Client: The target is a thioesterase from Actinomycetota, possibly just one domain of it: MSETLWDVERLTEATRQSVPMAAQTRVEVVEAERGRVVLRMPLEGNGNHIGTMYAGALFALCEFPGGTLFSTTFDASRYYPIVKGVDISFRKFAGTDITVEASMSEEEAARIAAAADEHGKADYDLVMELKDTGGNVVAISTNRYQMRSHGI

The starting design is a 91-residue minibinder: SARYERAADRLMGKFVKYLKSKGIEQIDIFFYFSGLQADYDDDDNVLALLRYMIKFFAKVAAKNKDEDSPLYKLLSSKSDDEVIEDLIRER

Here is the predicted structure of the unmutated complex.
């Protein structure tokens, strides 16, 4: 059960400020709670010459949620994440605004934190579906992370 | 090697402690970590990351006009190699 209200406007600002490219995409955090975030990228401004979403924009969209989910789920005063790899497969034309959900159960979050406390690090994956406004999966990513304890 | 990885972890912790001392909230701290690509399995890569972190974190403190901070003094009073060795030896 989530006891914390997350300010999606603040999370949107933090996501956009993480790197200059993120601001240029106009990505938005539209839902946020402990263990679950939903981001949306508008098609306008991110399209190719055909009018579908540029593959590089889809890659950026699948990469943004890892940090956002980290910020709602783990204590940045104790841990930090690194990105070990990203695999994305493009399935359908992305002809609308695109959303992505990143989530993690409390059991998995507890496992990751306990492993980082005990061993200094913990590997985990996020498997994400990127969806158009009709709910069609246009891309799938598997993102590989390592959460490390920074020893404070 | 585990000692270089631990040095990187320790340096990250000192930077996070610095950011918290400036009143930066958790929601904004991940701003500095978002998209950090790293390969901790190779000592040369961890050393390169350490040298980058030393330079970048010192610049953050300098931009905040905080050259008297413990973080800035740690990162700017010695060579990168000496800073890394201090981080390795820290208890």
């Amino acid at each position: 059960m989530s006891e914390t209200l997350w300010d999606v406007e603040r999370l949107t600002e933090a996501t956009r400020q993480s790197v200059p490219m993120a601001a240029q995409t106009r990505v938005e955090v539209v839902e946020a709670e402990r263990g679950r975030v939903v981001l949306r990228m508008p098609l306008e401004g991110n399209g190719n010459h055909i009018g579908t979403m540029y593959a590089g924009a889809l890659f950026a969209l699948c990469e943004f949620p890892g940090g956002t989910l980290f910020s709602t789920t783990f204590d940045a005063s104790r841990y930090y994440p690194i990105v070990k790899g990203v695999d994305i497969s493009f399935r359908k034309f992305a002809g609308t605004d695109i959303t992505v959900e990143a989530s993690m159960s409390e059991e998995e979050a507890a496992r990751i934190a306990a492993a980082a406390d005990e061993h200094g690090k913990a590997d985990y994956d996020l498997v994400m579906e990127l969806k158009d406004t009709g709910g069609n999966v246009v891309a799938i990513s598997t993102n590989r992370y390592q959460m490390r304890s920074h020893g404070i | 090697s585990a000692r270089y990885e631990r040095a990187a972890d320790r340096l990250m912790g000192k930077f996070v402690k610095y950011l918290k001392s400036k009143g930066i909230e958790q929601i904004d701290i991940f701003f500095y970590f978002s998209g950090l690509q790293a390969d901790y399995d190779d000592d040369d890569n961890v050393l390169a990351l350490l040298r980058y972190m030393i330079k970048f974190f010192a610049k953050v403190a300098a931009k905040n006009k905080d050259e008297d901070s413990p973080l800035y003094k740690l990162l700017s009073s010695k060579s990168d190699d000496e800073v890394i060795e201090d981080l390795i030896r820290e208890r």

Where does it sit?

Consultant: Its first two helices and the following loop cover a site that includes the target's helical Arg10 to Ser18 and Gly67 to Ser71, the stretch from Asp75 to Lys84, Lys121, and Gln146 to Gly151. All structures and binding effects here are computed, not measured.

Client: The first candidate is Tyr40→Pro. This binder loop tyrosine hydrogen-bonds to the target's Tyr80 and rests against Ile82 and Arg148.

Consultant: The edit is computed to be favorable and becomes the baseline. Pro40 lies against the target's Lys84 and Gln146 instead. Proline restricts the backbone, which may steady the loop enough to outweigh the lost hydrogen bond.

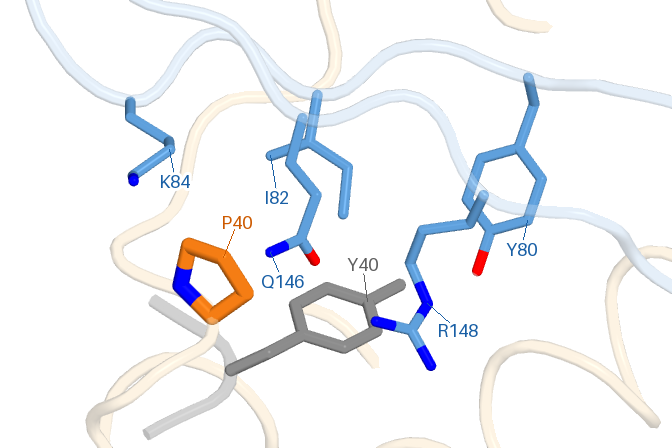
Tyr40→Pro, with the old side chain gray, the new one orange, and the target's Tyr80, Ile82, Lys84, Gln146 and Arg148 blue. Dashes in these pictures mark polar contacts in a single prediction; the text counts only contacts that most of the models share.

Client: What about Asp28→Glu, in helix 2? The aspartate forms a salt bridge with the target's Arg10.

Consultant: It is computed to be neutral, so Asp28 stays. Glutamate makes the same bridge, suggesting that either length of acid can reach the flexible arginine.

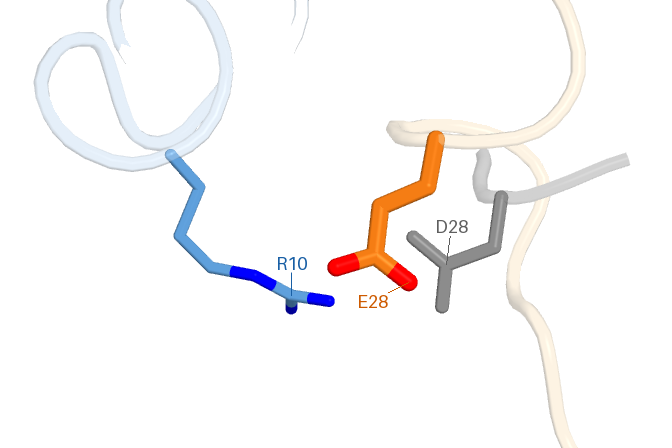
Asp28→Glu beside the target's Arg10.

Client: Met12, in helix 1, leans on the target's Tyr80 and His150. How does Met12→Ser fare?

Consultant: This one is computed to be favorable, and it joins the baseline. Ser12 keeps both neighbors and adds a hydrogen bond to His150, which the binder's Phe33 now touches too. A small polar residue probably pairs with the histidine while leaving room for that ring.

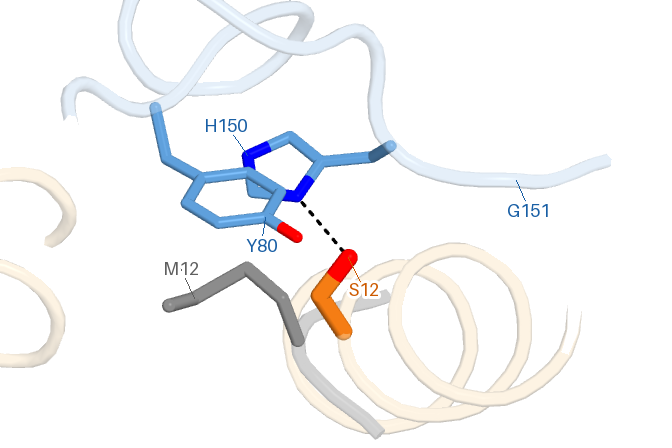
Met12→Ser with the target's Tyr80, His150 and Gly151.

Client: Consider Phe33→Val/Leu36→Phe/Ala38→Arg. Phe33 contacts the target's Tyr80 and His150, Leu36 contacts Tyr80 and Ile82, and both Leu36 and Ala38 make backbone hydrogen bonds with Val83.

Consultant: The combination is computed to be strongly unfavorable and is dropped. The backbone bonds survive and Val33 keeps its partners, but Phe36 loses Ile82. Shrinking one hydrophobic side chain and enlarging another may spoil the fit, though no single edit can be blamed.

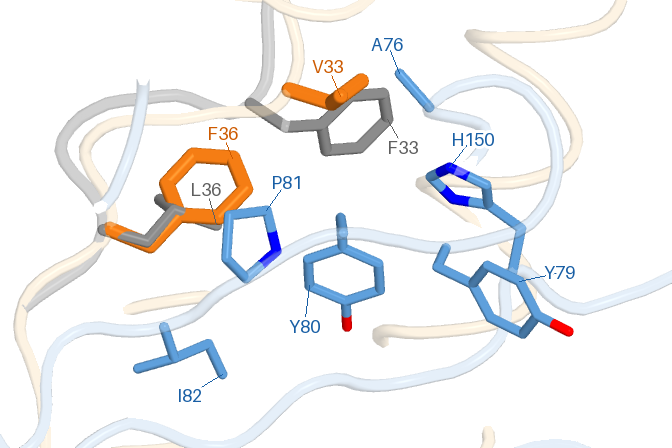
Leu36→Phe and Phe33→Val around the target's Tyr80, Ile82 and His150.

Client: And Ser34→Tyr? This loop serine has no consistent contact with the target.

Consultant: The computed effect is neutral, and serine remains. Tyr34 reaches the target's Ser18 and Val19 and hydrogen-bonds to the Phe64 backbone, while the binder's Phe31 loses Ser18. The gains and the loss may simply cancel.

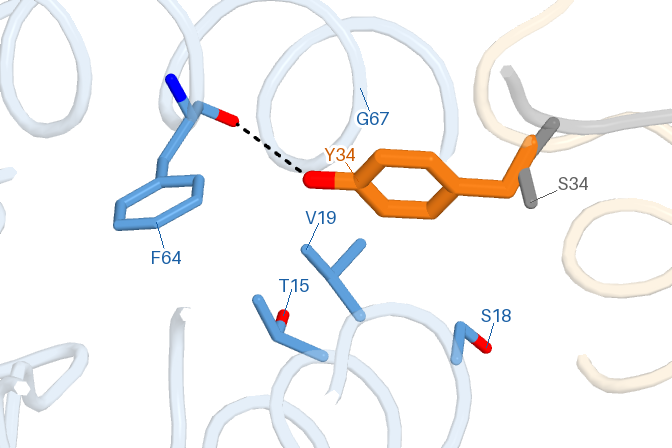
Ser34→Tyr near the target's Ser18, Val19 and Phe64.

Client: The binder's own Arg10, in helix 1, only grazes the target's Gly151. What does Arg10→Leu do?

Consultant: It is computed to make no real difference and is not kept. Leucine just brushes the target's Gly151 and Ile152, so the position is probably too peripheral to matter much.

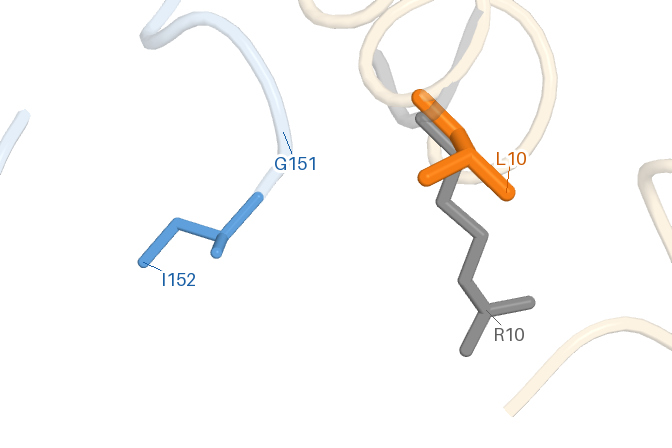
The binder's Arg10→Leu beside the target's Gly151 and Ile152.

Client: In the same helix, Ala8 has a glancing contact with the target's Tyr80. What of Ala8→Thr?

Consultant: The baseline stands, as this edit is computed to be neutral. Threonine meets Tyr80 just as faintly, apparently adding no useful surface.

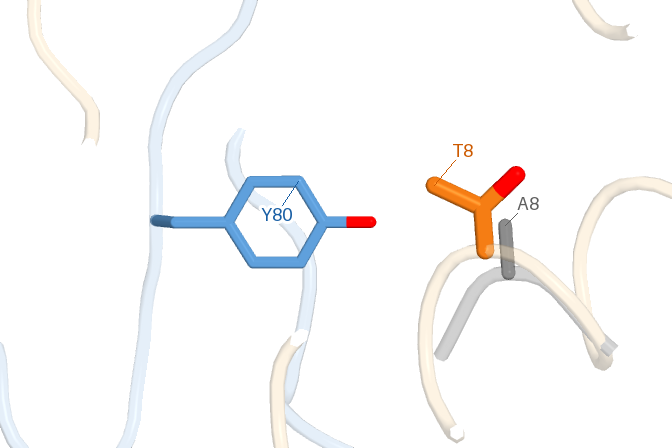
Ala8→Thr next to the target's Tyr80.

Client: Take Gln26→Ser/Ile27→Phe/Gln37→Ser. On the target, Gln26 touches Asp75 and Ala76, Ile27 touches Arg10 and Leu11, and Gln37 touches Val83.

Consultant: Together they are computed to be favorable, and all three enter the baseline. Phe27 keeps the isoleucine's partners and extends to Ala14, while both serines make only faint contact. The binder's Asp41 also gains salt bridges with the target's Lys84 and Lys121. Broader hydrophobic coverage and those charge pairs could both help, but the credit belongs to the set.

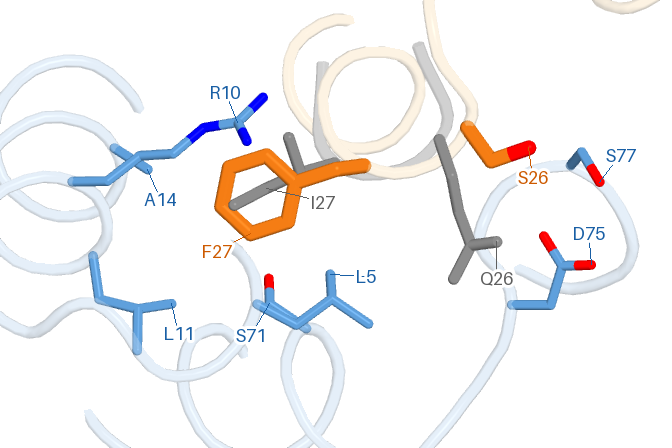
Ile27→Phe and Gln26→Ser with the target's Arg10, Leu11, Ala14 and Asp75.

Client: How about Phe33→Lys/Pro40→Glu/Leu49→Lys? Phe33 sits against the target's Tyr80 and His150, Pro40 against Ile82, Lys84 and Gln146, and Leu49 skims Tyr80 and Ile82.

Consultant: This candidate is computed to be highly unfavorable and is set aside. The binder shifts on the target, and Lys33 leaves its aromatic partners, only grazing Glu63. Glu40 forms salt bridges with Lys84 and Lys121 but lies near the like-charged Asp123, and Lys49 is hardly in contact. The new charge pairs seem unable to repay the lost nonpolar packing.

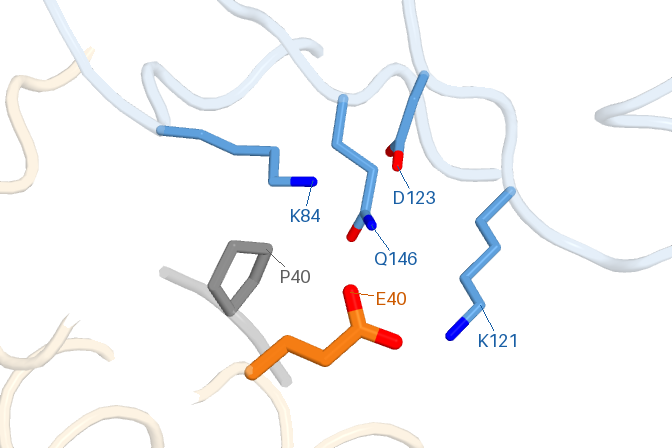
Pro40→Glu near the target's Lys84, Lys121, Asp123 and Gln146, with the old binder laid onto the new pose.

Client: What happens with Ser12→Asp/Phe31→Tyr/Phe33→Met? Ser12 hydrogen-bonds to the target's His150, Phe31 lies along Gln17, and Phe33 spans Tyr80 and His150.

Consultant: The result is computed to be strongly unfavorable, so none is kept. Asp12 still touches His150 but hydrogen-bonds to the Gly151 backbone instead. Tyr31 moves to Ser18, and Met33 holds only Tyr80. Weaker engagement of the histidine is a plausible cause, although the edits cannot be separated.

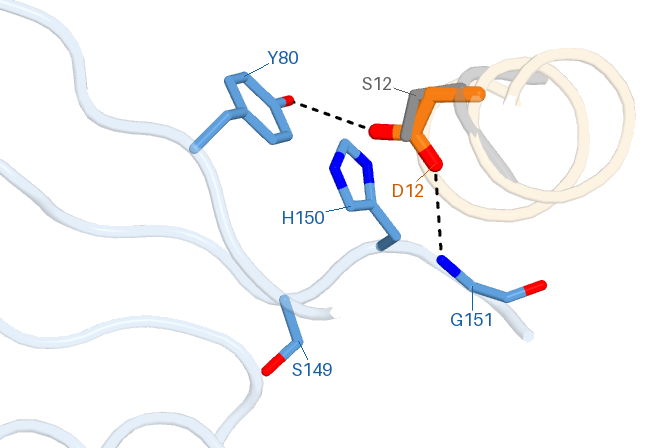
Ser12→Asp with the target's Tyr80, Ser149, His150 and Gly151.

Client: And Phe30→Ile/Phe33→Trp/Leu36→Phe? Phe30 covers the target's Gly67, Phe70 and Pro81, Phe33 meets Tyr80 and His150, and Leu36 meets Tyr80 and Ile82.

Consultant: That set is computed to be unfavorable, leaving the baseline as it is. Ile30 loses Gly67, Trp33 keeps both partners, and Phe36 retains its backbone bond to Val83 but neither side-chain contact. This is the second time phenylalanine at 36 has lost Ile82, hinting that leucine's shape suits the spot better.

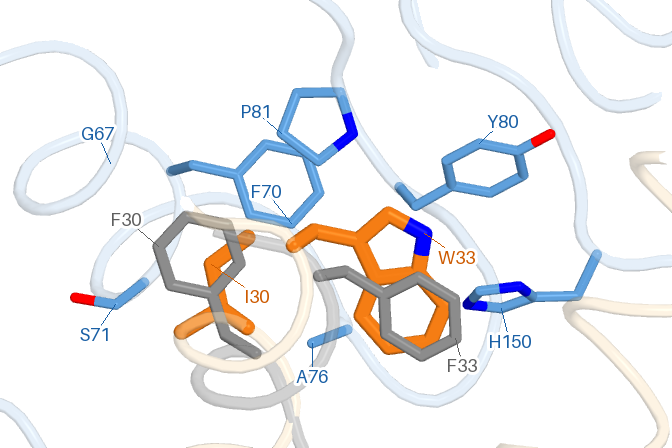
Phe30→Ile and Phe33→Trp among the target's Gly67, Phe70, Tyr80, Pro81 and His150.

Client: Asp39, in the binder's loop, has only a faint contact with the target's Lys84. What does Asp39→Ile give?

Consultant: It is computed to be very unfavorable, and aspartate stays. Ile39 is just as marginal a contact, so its own partners do not explain the drop. However, the binder's Leu36 and Pro40 both lose the target's Ile82, and Glu5 no longer lies against Arg148. Aspartate may support the loop's shape or complement the nearby positive charge.

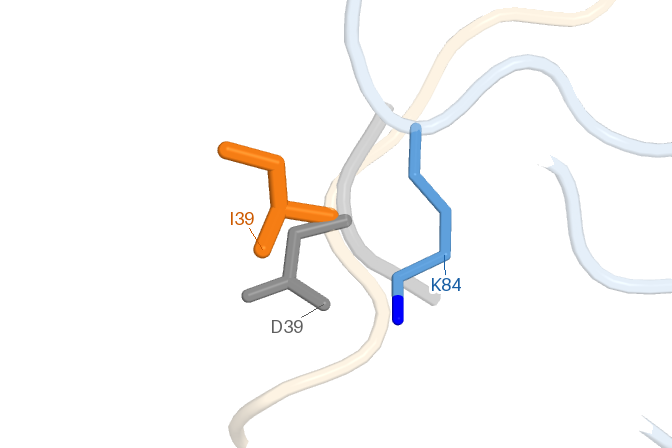
Asp39→Ile beside the target's Lys84.

Client: Now Glu5→Tyr/Phe30→Tyr/Asp41→Gly. Glu5 forms salt bridges with the target's Lys121 and Arg148, and Asp41 with Lys84 and Lys121, besides hydrogen-bonding to Gln146 and lying near Asp123. Phe30 rests on Gly67, Phe70 and Pro81.

Consultant: These edits are computed to be unfavorable and go no further. Tyr5 lies against Ile82 and Arg148, Tyr30 keeps the same partners, and Gly41 makes no lasting contact. Removing two acids from a positively charged patch is the likeliest cost.

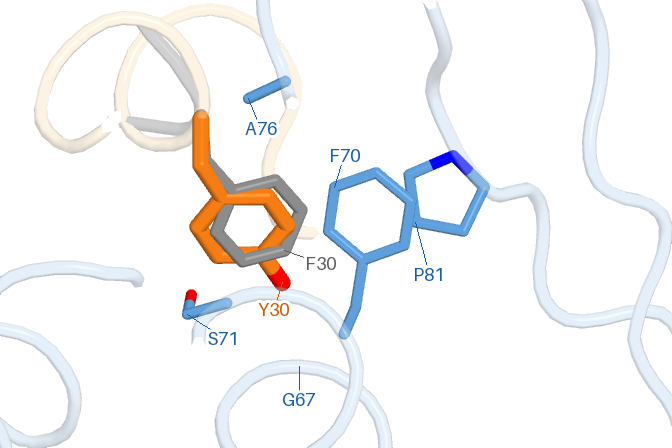
Phe30→Tyr with the target's Gly67, Phe70 and Pro81.

Client: What about Phe30→Ser alone, replacing the ring that covers the target's Gly67, Phe70 and Pro81?

Consultant: The edit is computed to be about neutral, and Phe30 is retained. Serine only skims the target's Phe70, Ser71 and Ala76. Despite its contacts, the ring appears to add little to predicted binding, which also cautions against blaming position 30 for the earlier losses.

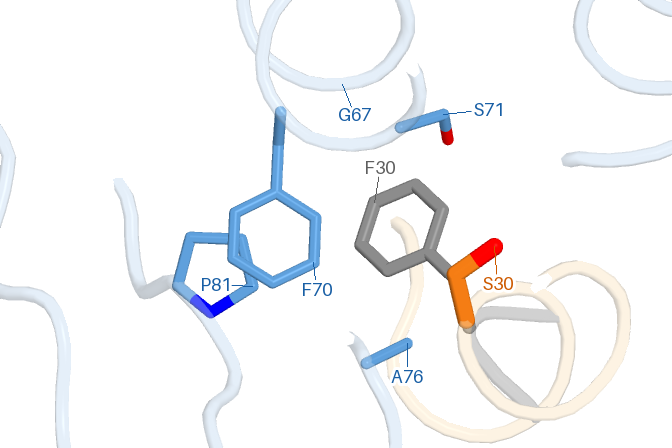
Phe30→Ser facing the target's Gly67, Phe70, Ser71, Ala76 and Pro81.

Client: And Phe33→Arg alone, where the ring contacts the target's Tyr80 and His150?

Consultant: This is computed to be strongly unfavorable and is discarded. Arg33 keeps Tyr80 but loses His150. A flexible, charged chain probably fits these aromatic neighbors poorly and is costly to shield from water. The edit isolates position 33, making it a suspect in the earlier combinations that changed it.

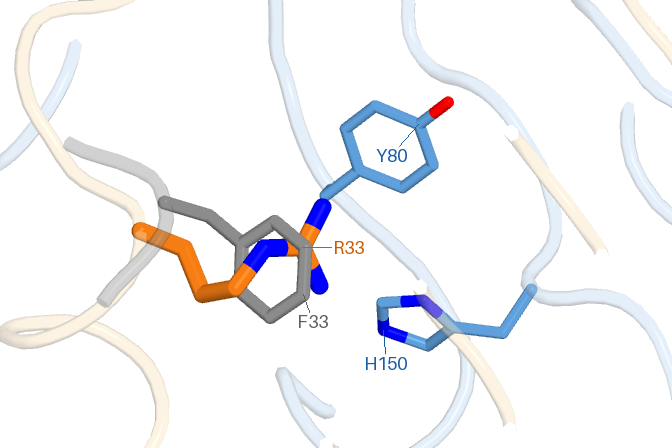
Phe33→Arg with the target's Tyr80 and His150.

Client: How does Phe30→Tyr/Ser34→Ala/Pro40→Asn compare? Phe30 touches the target's Gly67, Phe70 and Pro81, Ser34 in this baseline hydrogen-bonds to the Ser18 backbone, and Pro40 touches Ile82, Lys84 and Gln146.

Consultant: It is computed to be unfavorable, so the baseline holds. Tyr30 keeps its neighbors, but Ala34 loses the hydrogen bond. Asn40 hydrogen-bonds to Lys84 and Gln146 while giving up Ile82, and the binder's Asp41 loses its bridge to Lys121. A looser loop would fit this picture, though proline's part is not isolated.

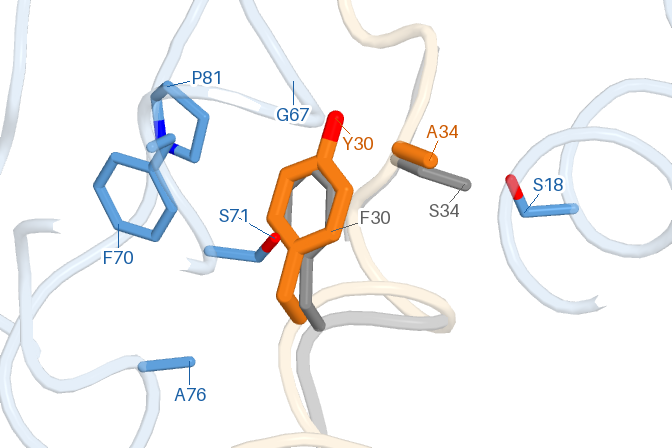
Phe30→Tyr and Ser34→Ala near the target's Ser18, Gly67, Phe70 and Pro81.

Client: Consider Arg10→Lys/Phe27→Tyr/Leu36→Val. The binder's Arg10 brushes the target's Gly151. Phe27 covers the target's Arg10, Leu11 and Ala14, and Leu36 its Tyr80 and Ile82.

Consultant: The trio is computed to be unfavorable and is not adopted. Lys10 stays peripheral, Tyr27 trades Ala14 for Trp6, and Val36 keeps Ile82 and the Val83 backbone bond but loses Tyr80. Since leucine at 10 is tolerated, the altered packing at 27 or 36 seems more likely responsible.

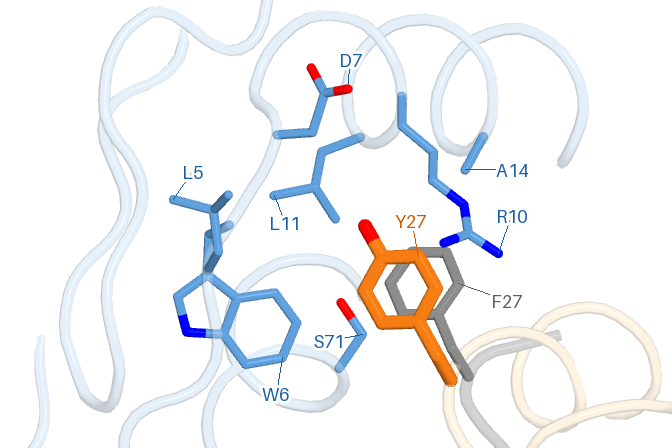
Phe27→Tyr with the target's Trp6, Arg10, Leu11 and Ala14.

Client: What does Ser12→Tyr do, given the serine's hydrogen bond to the target's His150?

Consultant: It is computed to be unfavorable, and serine stays. Tyr12 hydrogen-bonds to the backbone of the target's Ala76 and Tyr79 and lies against Tyr79, Tyr80 and His150. But the bond to His150 goes, and the binder's Val16 and Phe33 both lose that histidine. As with methionine, bulk here seems to crowd out useful neighbors.

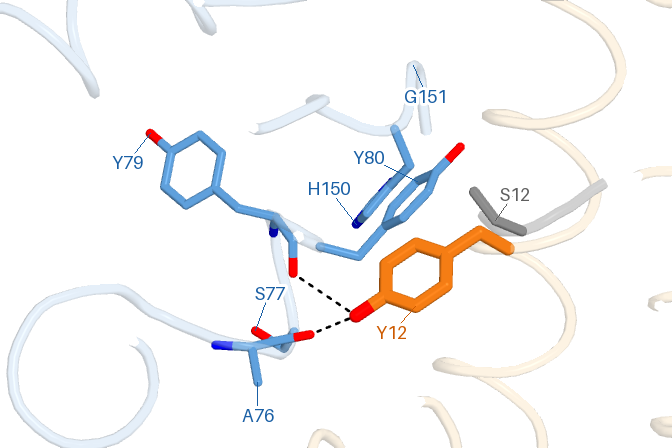
Ser12→Tyr among the target's Ala76, Tyr79, Tyr80 and His150.

Client: Which design is best overall?

Consultant: The baseline carrying Met12→Ser/Gln26→Ser/Ile27→Phe/Gln37→Ser/Tyr40→Pro. It is computed to be far more favorable than the start, with a confidently predicted interface. Its sequence is: SARYERAADRLSGKFVKYLKSKGIESFDIFFYFSGLSADPDDDDNVLALLRYMIKFFAKVAAKNKDEDSPLYKLLSSKSDDEVIEDLIRER

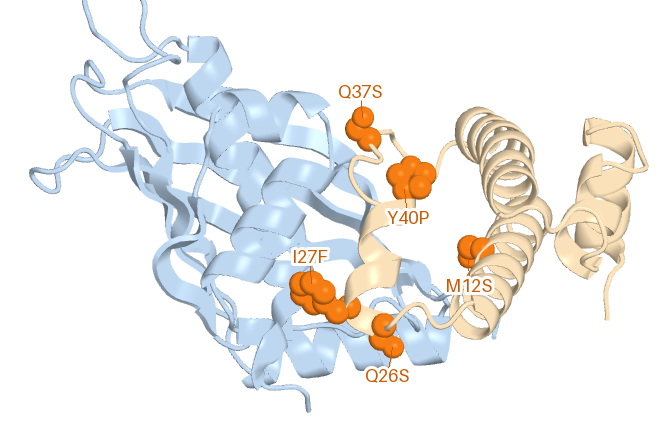
The final complex, with the target pale blue, the binder pale orange and side chains that differ from the start as orange spheres.

Client: So what does this target want from a binder?

Consultant: The predictions favor phenylalanine at binder position 33, against the target's Tyr80 and His150, and a small hydrogen-bonding serine at 12 beside that histidine. In the loop they favor Asp39 and Pro40, with the backbone at 36 and 38 bonded to the target's Val83.

With less certainty, since these positions change only in combinations, they favor leucine at 36 across the target's Tyr80 and Ile82, phenylalanine at 27 over its Arg10, Leu11 and Ala14, and acids at 5 and 41 facing its Lys84, Lys121 and Arg148. Either acid serves at 28, and positions 8, 10, 30 and 34 each tolerate the single edit tried there.

They argue against a positive charge at 33, bulk at 12, and isoleucine in place of Asp39. Extra contacts alone do not ensure better predicted binding, especially when they displace the binder's residues around the target's His150.